# Design review: a helical minibinder for a YokE-like PH domain

A phenylalanine set in a loop was the landmark of this site, within reach of both helices of a 63-residue minibinder. It belonged to the target, a YokE-like PH domain-containing protein from Bacillales. All structures and binding changes here were computed, not measured, and reflect a predictive model's assessment of each interface.

Target sequence: MNHQDVLDRFKEINVTDLFGTKKEVKELPNVIRENETIMYATSGFMENNTWLITCTDKRVLFLDKGMIYGLKQVEIPIEKINSVSHKKGLMFGTVIIHHGSDHMEINQINKATLNPLVEAINNEIENQKNKKDDKPYQSKEFSFSVADEIIKFKKLYDEGIITEGEFQEKKKELLES

Starting binder sequence: NKAAIAEIQREIPIFEFRYMRRKKRNAEDYDEDGEEDMEENKIQYKEMMSEMKEELKELKKQQ

The two are predicted to dock like this:
């Protein structure tokens, strides 16, 4: 993706506050991976500096570009985020990202971009939980596990191995469990 | 109310520091992009400061 692709994406997802982060936005094409999607972005204040905060489907990314020390890049993989909390003030908000036994506090997020940022991060956290292999859950992935079993039993019925009554009984069990 | 006034009174000097720090870094860039970034940041800074000062004025009228 190039710089114009980033700007087009930001318009698409209603990124409306990039205060003081234009140089960091120009770095995003060099930082974002081929299979990585920008979900939201905003400007924020952390550790006495302005950062571009970008939520992708892979990580929450923090960029700060200085002339002397180049690009500072901090990231938290989505799978390492325990939770996100926020406080909405009158003009600005604060986001706290809990990861491992630590946290990052980002202040002075525009009140208009606070909720979209938090929602983007929470949505990606939930997407990561739905990818776990140890227990298929019936939310988004219901059709993959239960549907596959129904298809198997349908095939057994079509081949004459089980009766229609047996198929309907098993189908009912799979949909009701 | 007093809590809302205190909140804005705290945010104003922090946002000013945030702007001044970015202004210094942009001045260290000697290219055309640095100059455009400085002007754009100045406009955004003035707009946000104006909003905070107006909100502070309105809240003080309600006391």

That phenylalanine was target Phe19. The binder's first helix ran from the target's hydrophobic Leu90–Met91–Phe92 loop across strands bearing Ser43, Phe45 and Thr50. Its connecting loop turned near target Met67, and its second helix returned past target Lys22, Lys23 and Lys26. Every substitution below was made in the binder, and every variant was compared with the template, meaning the best design at that point.

## The strand face and its neighbouring loops

The first variant, Phe15Met, Arg18Gln, Arg22Ser and Glu55Asp, was predicted to bind more weakly than the starting design. Binder Arg18 had reached from the first helix to hydrogen-bond with target Ser43, Thr50 and the Gln108 backbone, and of these bonds glutamine kept only the one to Thr50. Serine at 22 gave up salt bridges to target Glu24 and Asp64. The shorter side chains probably could not span this polar surface, although no single substitution was isolated.

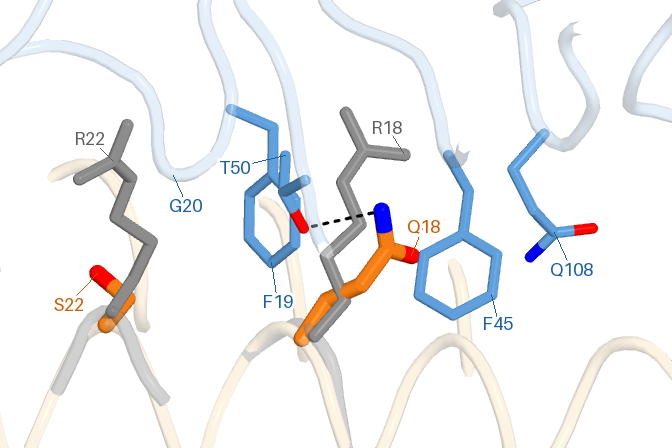
Arg18Gln and Arg22Ser near target Phe19, Gly20 and Thr50, with the old binder laid onto the new pose, old side chains gray, new ones orange and target residues blue. Only one of the repeated predictions is pictured each time, with dashes for its possible hydrogen bonds; the text goes by what most predictions agree on, which may be fewer bonds.

With Arg18Glu and Asp33Glu, the design was predicted to bind far more weakly. Position 33, in the second helix, retained its salt bridge to target Lys26, whereas position 18 lost its bonds to target Ser43 and the Gln108 backbone. The latter change seemed the likelier cause, since a carboxylate cannot donate hydrogen bonds as arginine does.

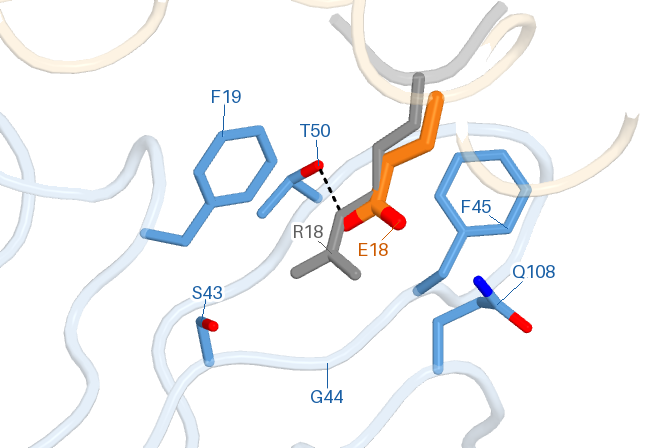
Arg18Glu among target Phe19, Ser43, Thr50 and Gln108.

Glu11Ala, Arg18Trp, Asp29Glu and Asn41Phe gave a variant predicted to bind much more weakly. Tryptophan lay against target Phe19, Ser43 and Gly44 but hydrogen-bonded only to Thr50. Binder position 11 lost its bonds to target Gln108, and position 41 its bond to the target Gly20 backbone. Aromatic bulk apparently did not make up for these polar links.

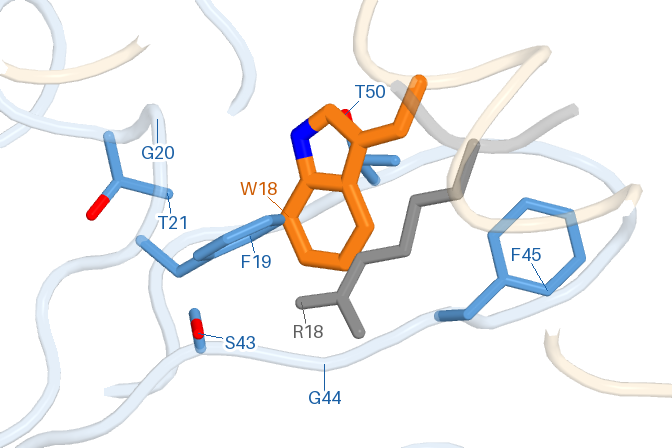
Arg18Trp beside target Phe19, Ser43, Gly44 and Thr50.

A variant carrying Glu7Ala, Arg21Thr, Gln44Tyr and Tyr45Val was predicted to bind far more weakly. The new tyrosine on the second helix made hydrogen bonds to target Asp17 and Asn110. However, alanine let go of target Gly89 and Leu90, and threonine lost arginine's bonds to target Asn48 and Asn49. Loosening both ends of the first helix may have outweighed the gain.

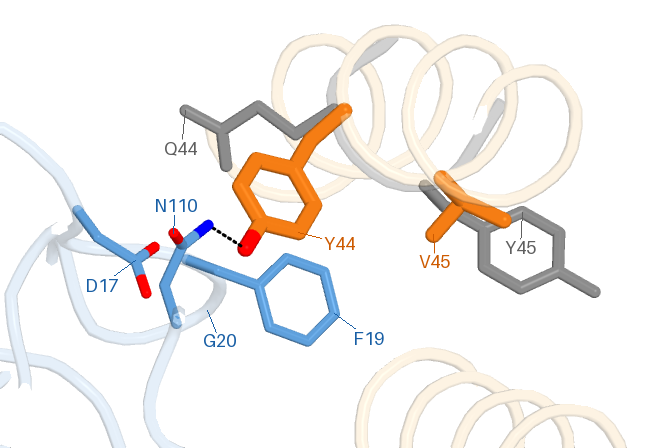
Gln44Tyr and Tyr45Val near target Asp17, Phe19 and Asn110.

Combining Ala4Glu, Glu7Tyr, Arg22His and Asp33Ser produced a design predicted to bind more weakly. The binder shifted, with its new tyrosine reaching target Phe144 and Glu149, outside the original site. Histidine at 22 rested on target Gly20 without arginine's salt bridges to target Glu24 and Asp64, plausibly part of the cost.

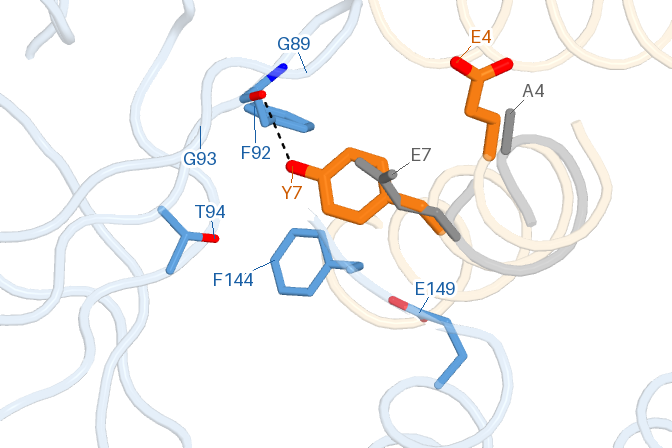
Glu7Tyr and Ala4Glu with target Gly89, Phe92, Phe144 and Glu149, the old binder overlaid on the new pose.

## The hydrophobic patch and Gln108

The variant with Ala4Lys, Phe15Tyr, Arg25Gln and Glu55Leu was predicted to bind more tightly. Lysine at 4 settled against target Leu90, which alanine had only grazed, and leucine at 55 covered target Leu90 as well as Met91. Tyrosine at 15 preserved the contacts with target Phe19, Phe92 and Gln108, while glutamine at 25 kept a bond to target Asn49 but lost the salt bridge to Asp64. Fuller burial of the hydrophobic loop was a reasonable explanation, though the credit belonged to the set. All four substitutions entered the template.

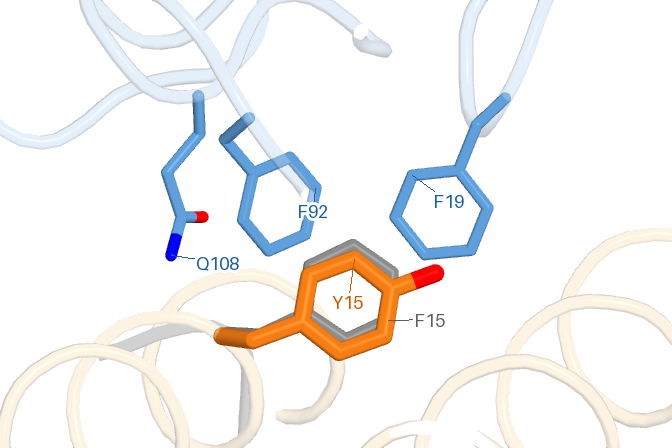
Phe15Tyr among target Phe19, Phe92 and Gln108.

On this new template, Glu11Asp and Glu36Leu left predicted binding about the same. Aspartate still touched target Phe92 and bonded to Gln108 through its own backbone, though the side-chain bond was gone. Leucine at 36 lost contact with target Lys22. Neither lost interaction appeared essential.

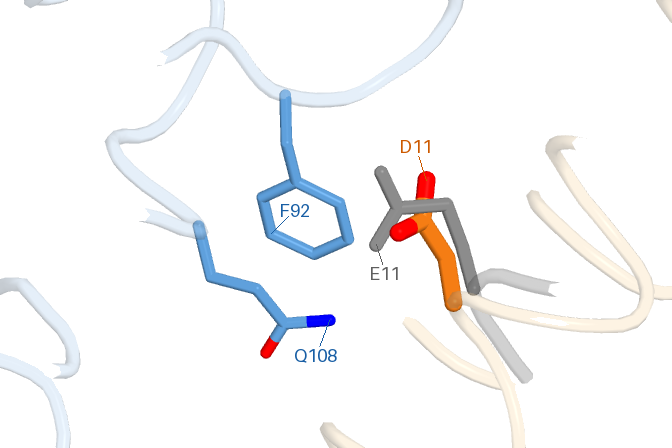
Glu11Asp beside target Phe92 and Gln108.

Tyr15Lys paired with Gly34Glu was predicted to bind more weakly. Where the ring had spanned target Phe19, Phe92 and Gln108, lysine met only Phe92. A flexible, charged chain probably suited this aromatic patch poorly, and closer contact between binder position 34 and target Lys23 did not rescue the pair.

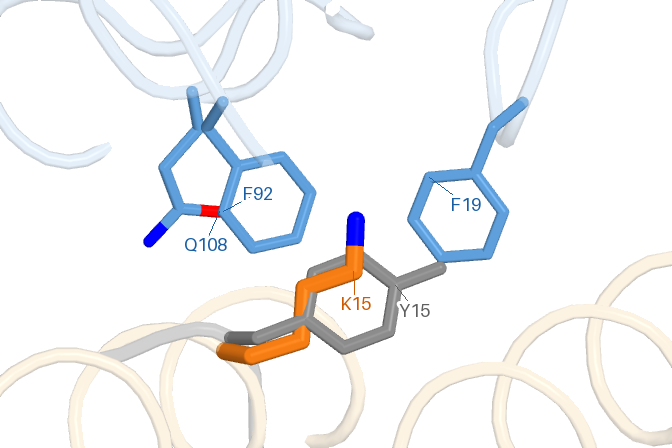
Tyr15Lys with target Phe19, Phe92 and Gln108.

## The lysine-rich edge and the first helix's footing

Predicted binding was essentially unchanged by Glu36Arg and Asp37Asn, both in the second helix. Arginine found no lasting partner, and asparagine stayed against target Lys22 without aspartate's bond to its backbone. Despite the nearby target lysines, these particular negative charges seemed dispensable.

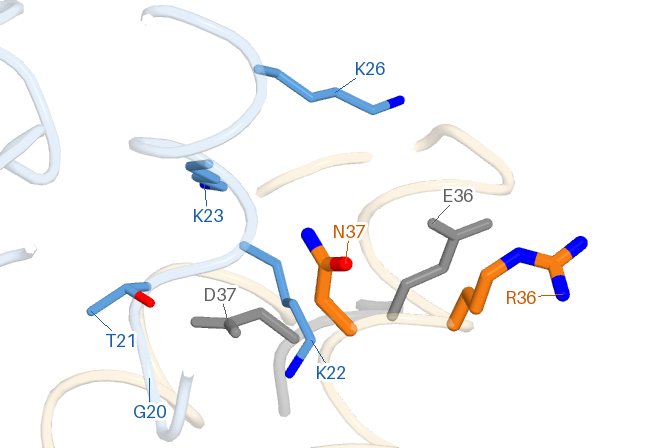
Asp37Asn and Glu36Arg near target Gly20, Lys22, Lys23 and Lys26.

After Phe17Thr, Arg18Lys, Arg22Pro and Asn41His, the binder was predicted to bind far more weakly. It could not be placed reliably on the target, so its new contacts were unknown. The set removed binder Phe17 from target Phe45 and replaced both arginines that bonded to target Thr50. Proline, which lacks a backbone amide hydrogen, may also have disrupted the first helix.

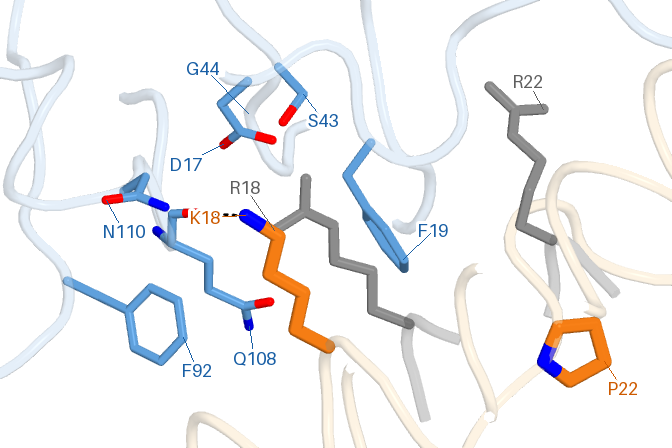
Arg18Lys and Arg22Pro with target Asp17, Phe19, Ser43 and Gln108.

Lys4Leu, Glu7Met, Ile14His and Asp31Trp yielded a design predicted to bind much more weakly. Its position was too uncertain for contacts to explain the result. In the template, binder Lys4 and Glu7 had held target Leu90, binder Ile14 had rested on target Phe45 and Gln108, and binder Asp31 had only brushed target Met67.

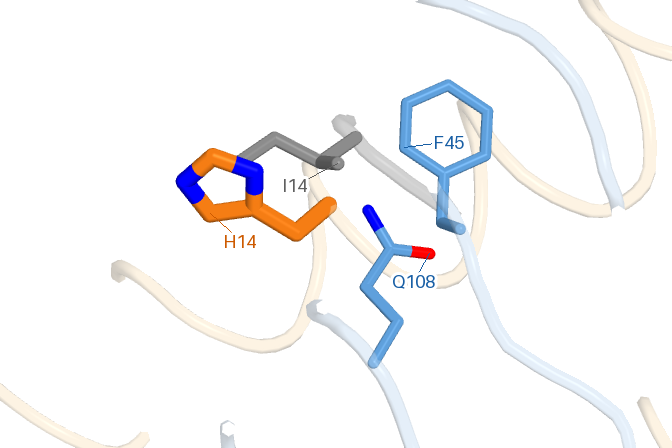
Ile14His with target Phe45 and Gln108.

With Asp29Asn and Gly34Ala, the binder was predicted to bind more tightly. In the connecting loop, asparagine gave up a salt bridge to target Lys23 and hydrogen-bonded to it through its own backbone instead. It kept the bond to the target Met67 backbone and now leaned on Ile68. Alanine, like glycine, only skimmed target Lys23, but may have steadied the second helix. A better-seated loop or a firmer helix could explain the gain, and both substitutions were carried into the template.

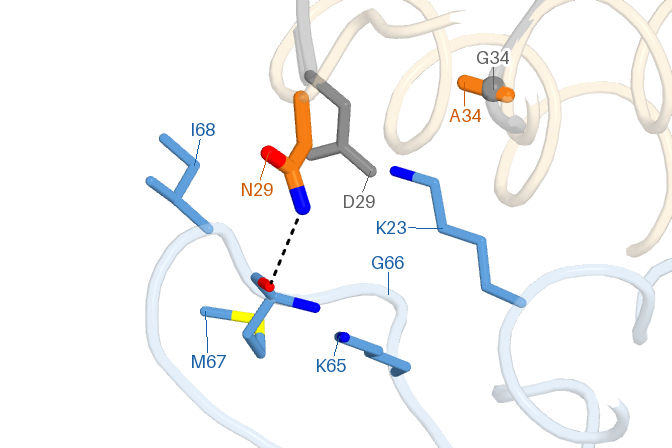
Asp29Asn and Gly34Ala near target Lys23, Met67 and Ile68.

## Around Phe19, Phe45 and Phe92

Against that template, Tyr15Gln with Met52Phe was predicted to bind more weakly. Glutamine gained a hydrogen bond to target Gln108 but left Phe19, while phenylalanine at 52 kept target Met91 and lost Phe92. Each helix thus gave up contact with a target ring, which probably mattered more than the new bond.

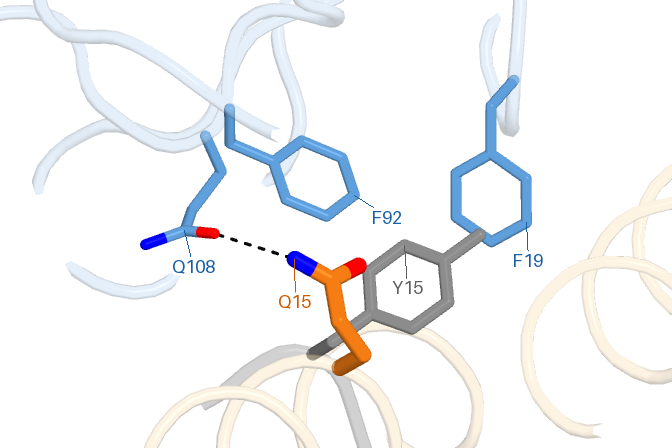
Tyr15Gln among target Phe19, Phe92 and Gln108.

Ile14Thr, Met20Gln, Asp37Glu and Lys53Tyr made little difference to predicted binding. Threonine, branched like isoleucine, maintained the contacts with target Phe45 and Gln108, and binder positions 20 and 53 stayed clear of the interface. Glutamate at 37 lost a bond to the target Thr21 backbone and approached the like charge of target Glu24, without an evident net penalty.

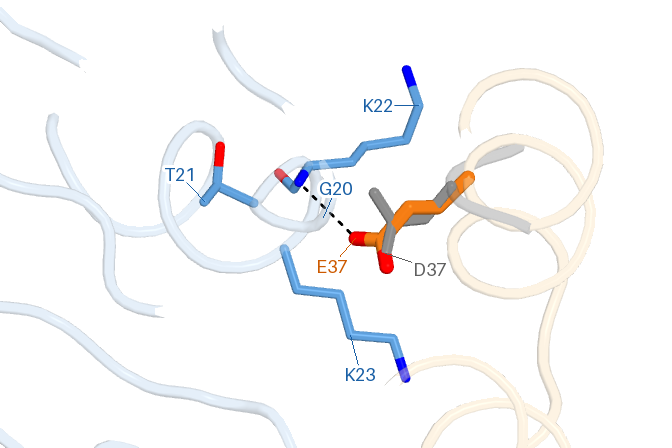
Asp37Glu beside target Gly20, Thr21, Lys22 and Lys23.

The combination of Glu11Trp, Arg21Gln, Arg22Gln and Met52Leu was predicted to bind far more weakly. Glutamine at 21 reproduced the bonds to target Asn48 and Asn49, but at 22 it could not replace the salt bridges to target Glu24 and Asp64. Charge therefore seemed more important at 22. Tryptophan also forfeited the bonds to target Gln108, and leucine lost target Phe92, so the cost may have been shared.

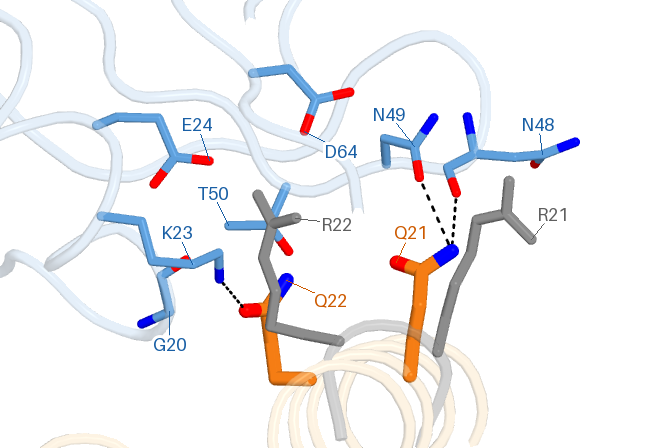
Arg22Gln and Arg21Gln with target Glu24, Asn48, Asn49 and Asp64.

A design bearing Ile14Asn, Arg18Tyr, Asn26Trp and Asp37Ser was predicted to bind much more weakly. The binder moved, and tyrosine lay against target Phe45, Asn48 and Asn49, without arginine's bonds to target Ser43, Thr50 and Gln108. Asparagine at 14 found new partners in target Asn107 and Lys152, but these apparently could not replace the original anchoring.

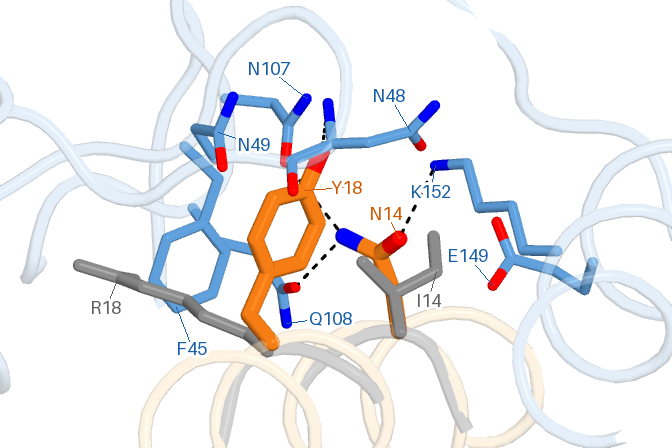
Arg18Tyr and Ile14Asn near target Phe45, Asn48, Asn107 and Lys152, with the old binder superimposed on the new pose.

## Lys22, Met91 and the surface between them

Ala34Gln, Glu36Ile, Glu40Lys and Leu55Phe, all in the second helix, gave a variant predicted to bind more weakly. Reversing the charge at 40 removed its salt bridge to target Lys22, and phenylalanine at 55 touched target Leu90 but no longer Met91. Either loss could have contributed, whereas binder position 36 had tolerated earlier replacements.

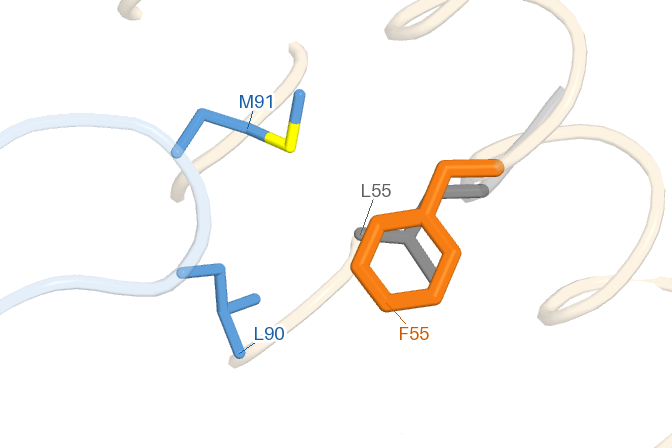
Leu55Phe beside target Leu90 and Met91.

With Asp31Ser and Glu40Asp, the design was predicted to bind about as tightly as the template. The shorter acid at 40 still paired with target Lys22. Serine in the binder's loop dropped a salt bridge to target Lys23, perhaps offset by a new hydrogen bond from binder Asn26 to that lysine.

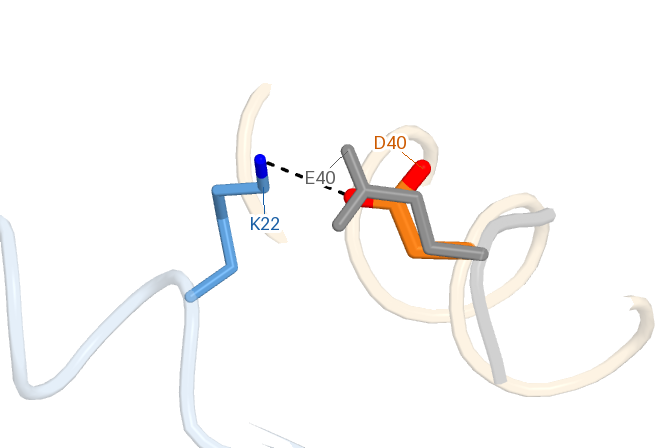
Glu40Asp beside target Lys22.

The variant containing Ile14Gln, Tyr15His, Arg18Asn and Gln44Leu was predicted to bind more weakly. Asparagine at 18 touched only target Phe45 and made none of arginine's hydrogen bonds, probably for lack of reach. Glutamine at 14 lost target Phe45 and histidine at 15 lost target Gln108, while leucine at 44 remained on target Phe19.

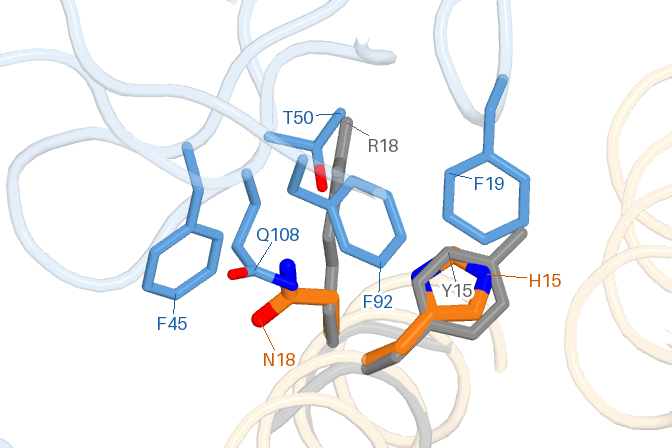
Arg18Asn and Tyr15His with target Phe19, Phe45, Thr50, Phe92 and Gln108, the old binder overlaid on the new pose.

## The interface as a whole

The best design carried Ala4Lys, Phe15Tyr, Arg25Gln, Asp29Asn, Gly34Ala and Glu55Leu. It was predicted to bind far more tightly than the starting binder, and its interface was modelled with confidence.

Final binder sequence: NKAKIAEIQREIPIYEFRYMRRKKQNAENYDEDAEEDMEENKIQYKEMMSEMKELLKELKKQQ

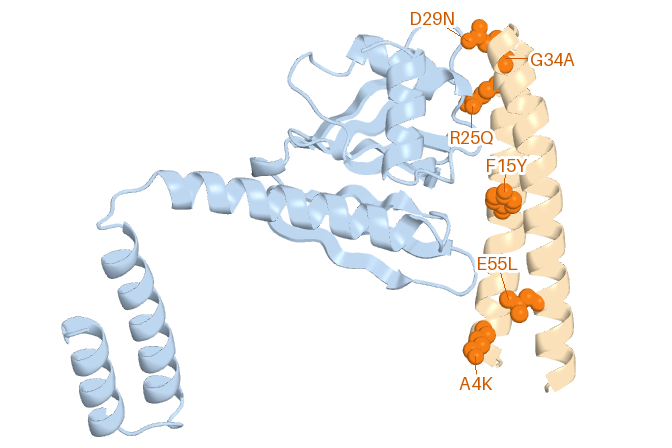
The whole final complex, with the target pale blue, the binder pale orange and side chains that differ from the start shown as orange spheres.

Because substitutions always came in groups, the preferences at each position were inferred from patterns. The predictions most consistently favored arginine at binder positions 18 and 22. The former supplied long-reaching hydrogen bonds to target Ser43, Thr50 and Gln108, and the latter a positive charge for target Glu24 and Asp64. Every variant that replaced either was predicted to bind more weakly.

They also favored close cover of the hydrophobic surface. This meant tyrosine or phenylalanine at binder position 15 against target Phe19 and Phe92, methionine at 52 across target Met91 and Phe92, and leucine at 55 with lysine at 4 around target Leu90. Binder Phe17 and a branched residue at 14 covered target Phe45. At the edges, the favored designs kept binder Glu7 and Arg21 hydrogen-bonded to target loops, asparagine at 29 together with alanine at 34, and an acid of either length at 40 for target Lys22. Binder positions 20, 36 and 53 had room for variation, as did 11, 31 and 37 for modest polar changes.

The predictions argued against exchanging the central arginines for shorter, acidic or aromatic side chains, putting proline in the first helix, removing the six-membered ring at 15 or reversing the charge at 40. New contacts outside the site did not compensate when the binder shifted away from its central interactions.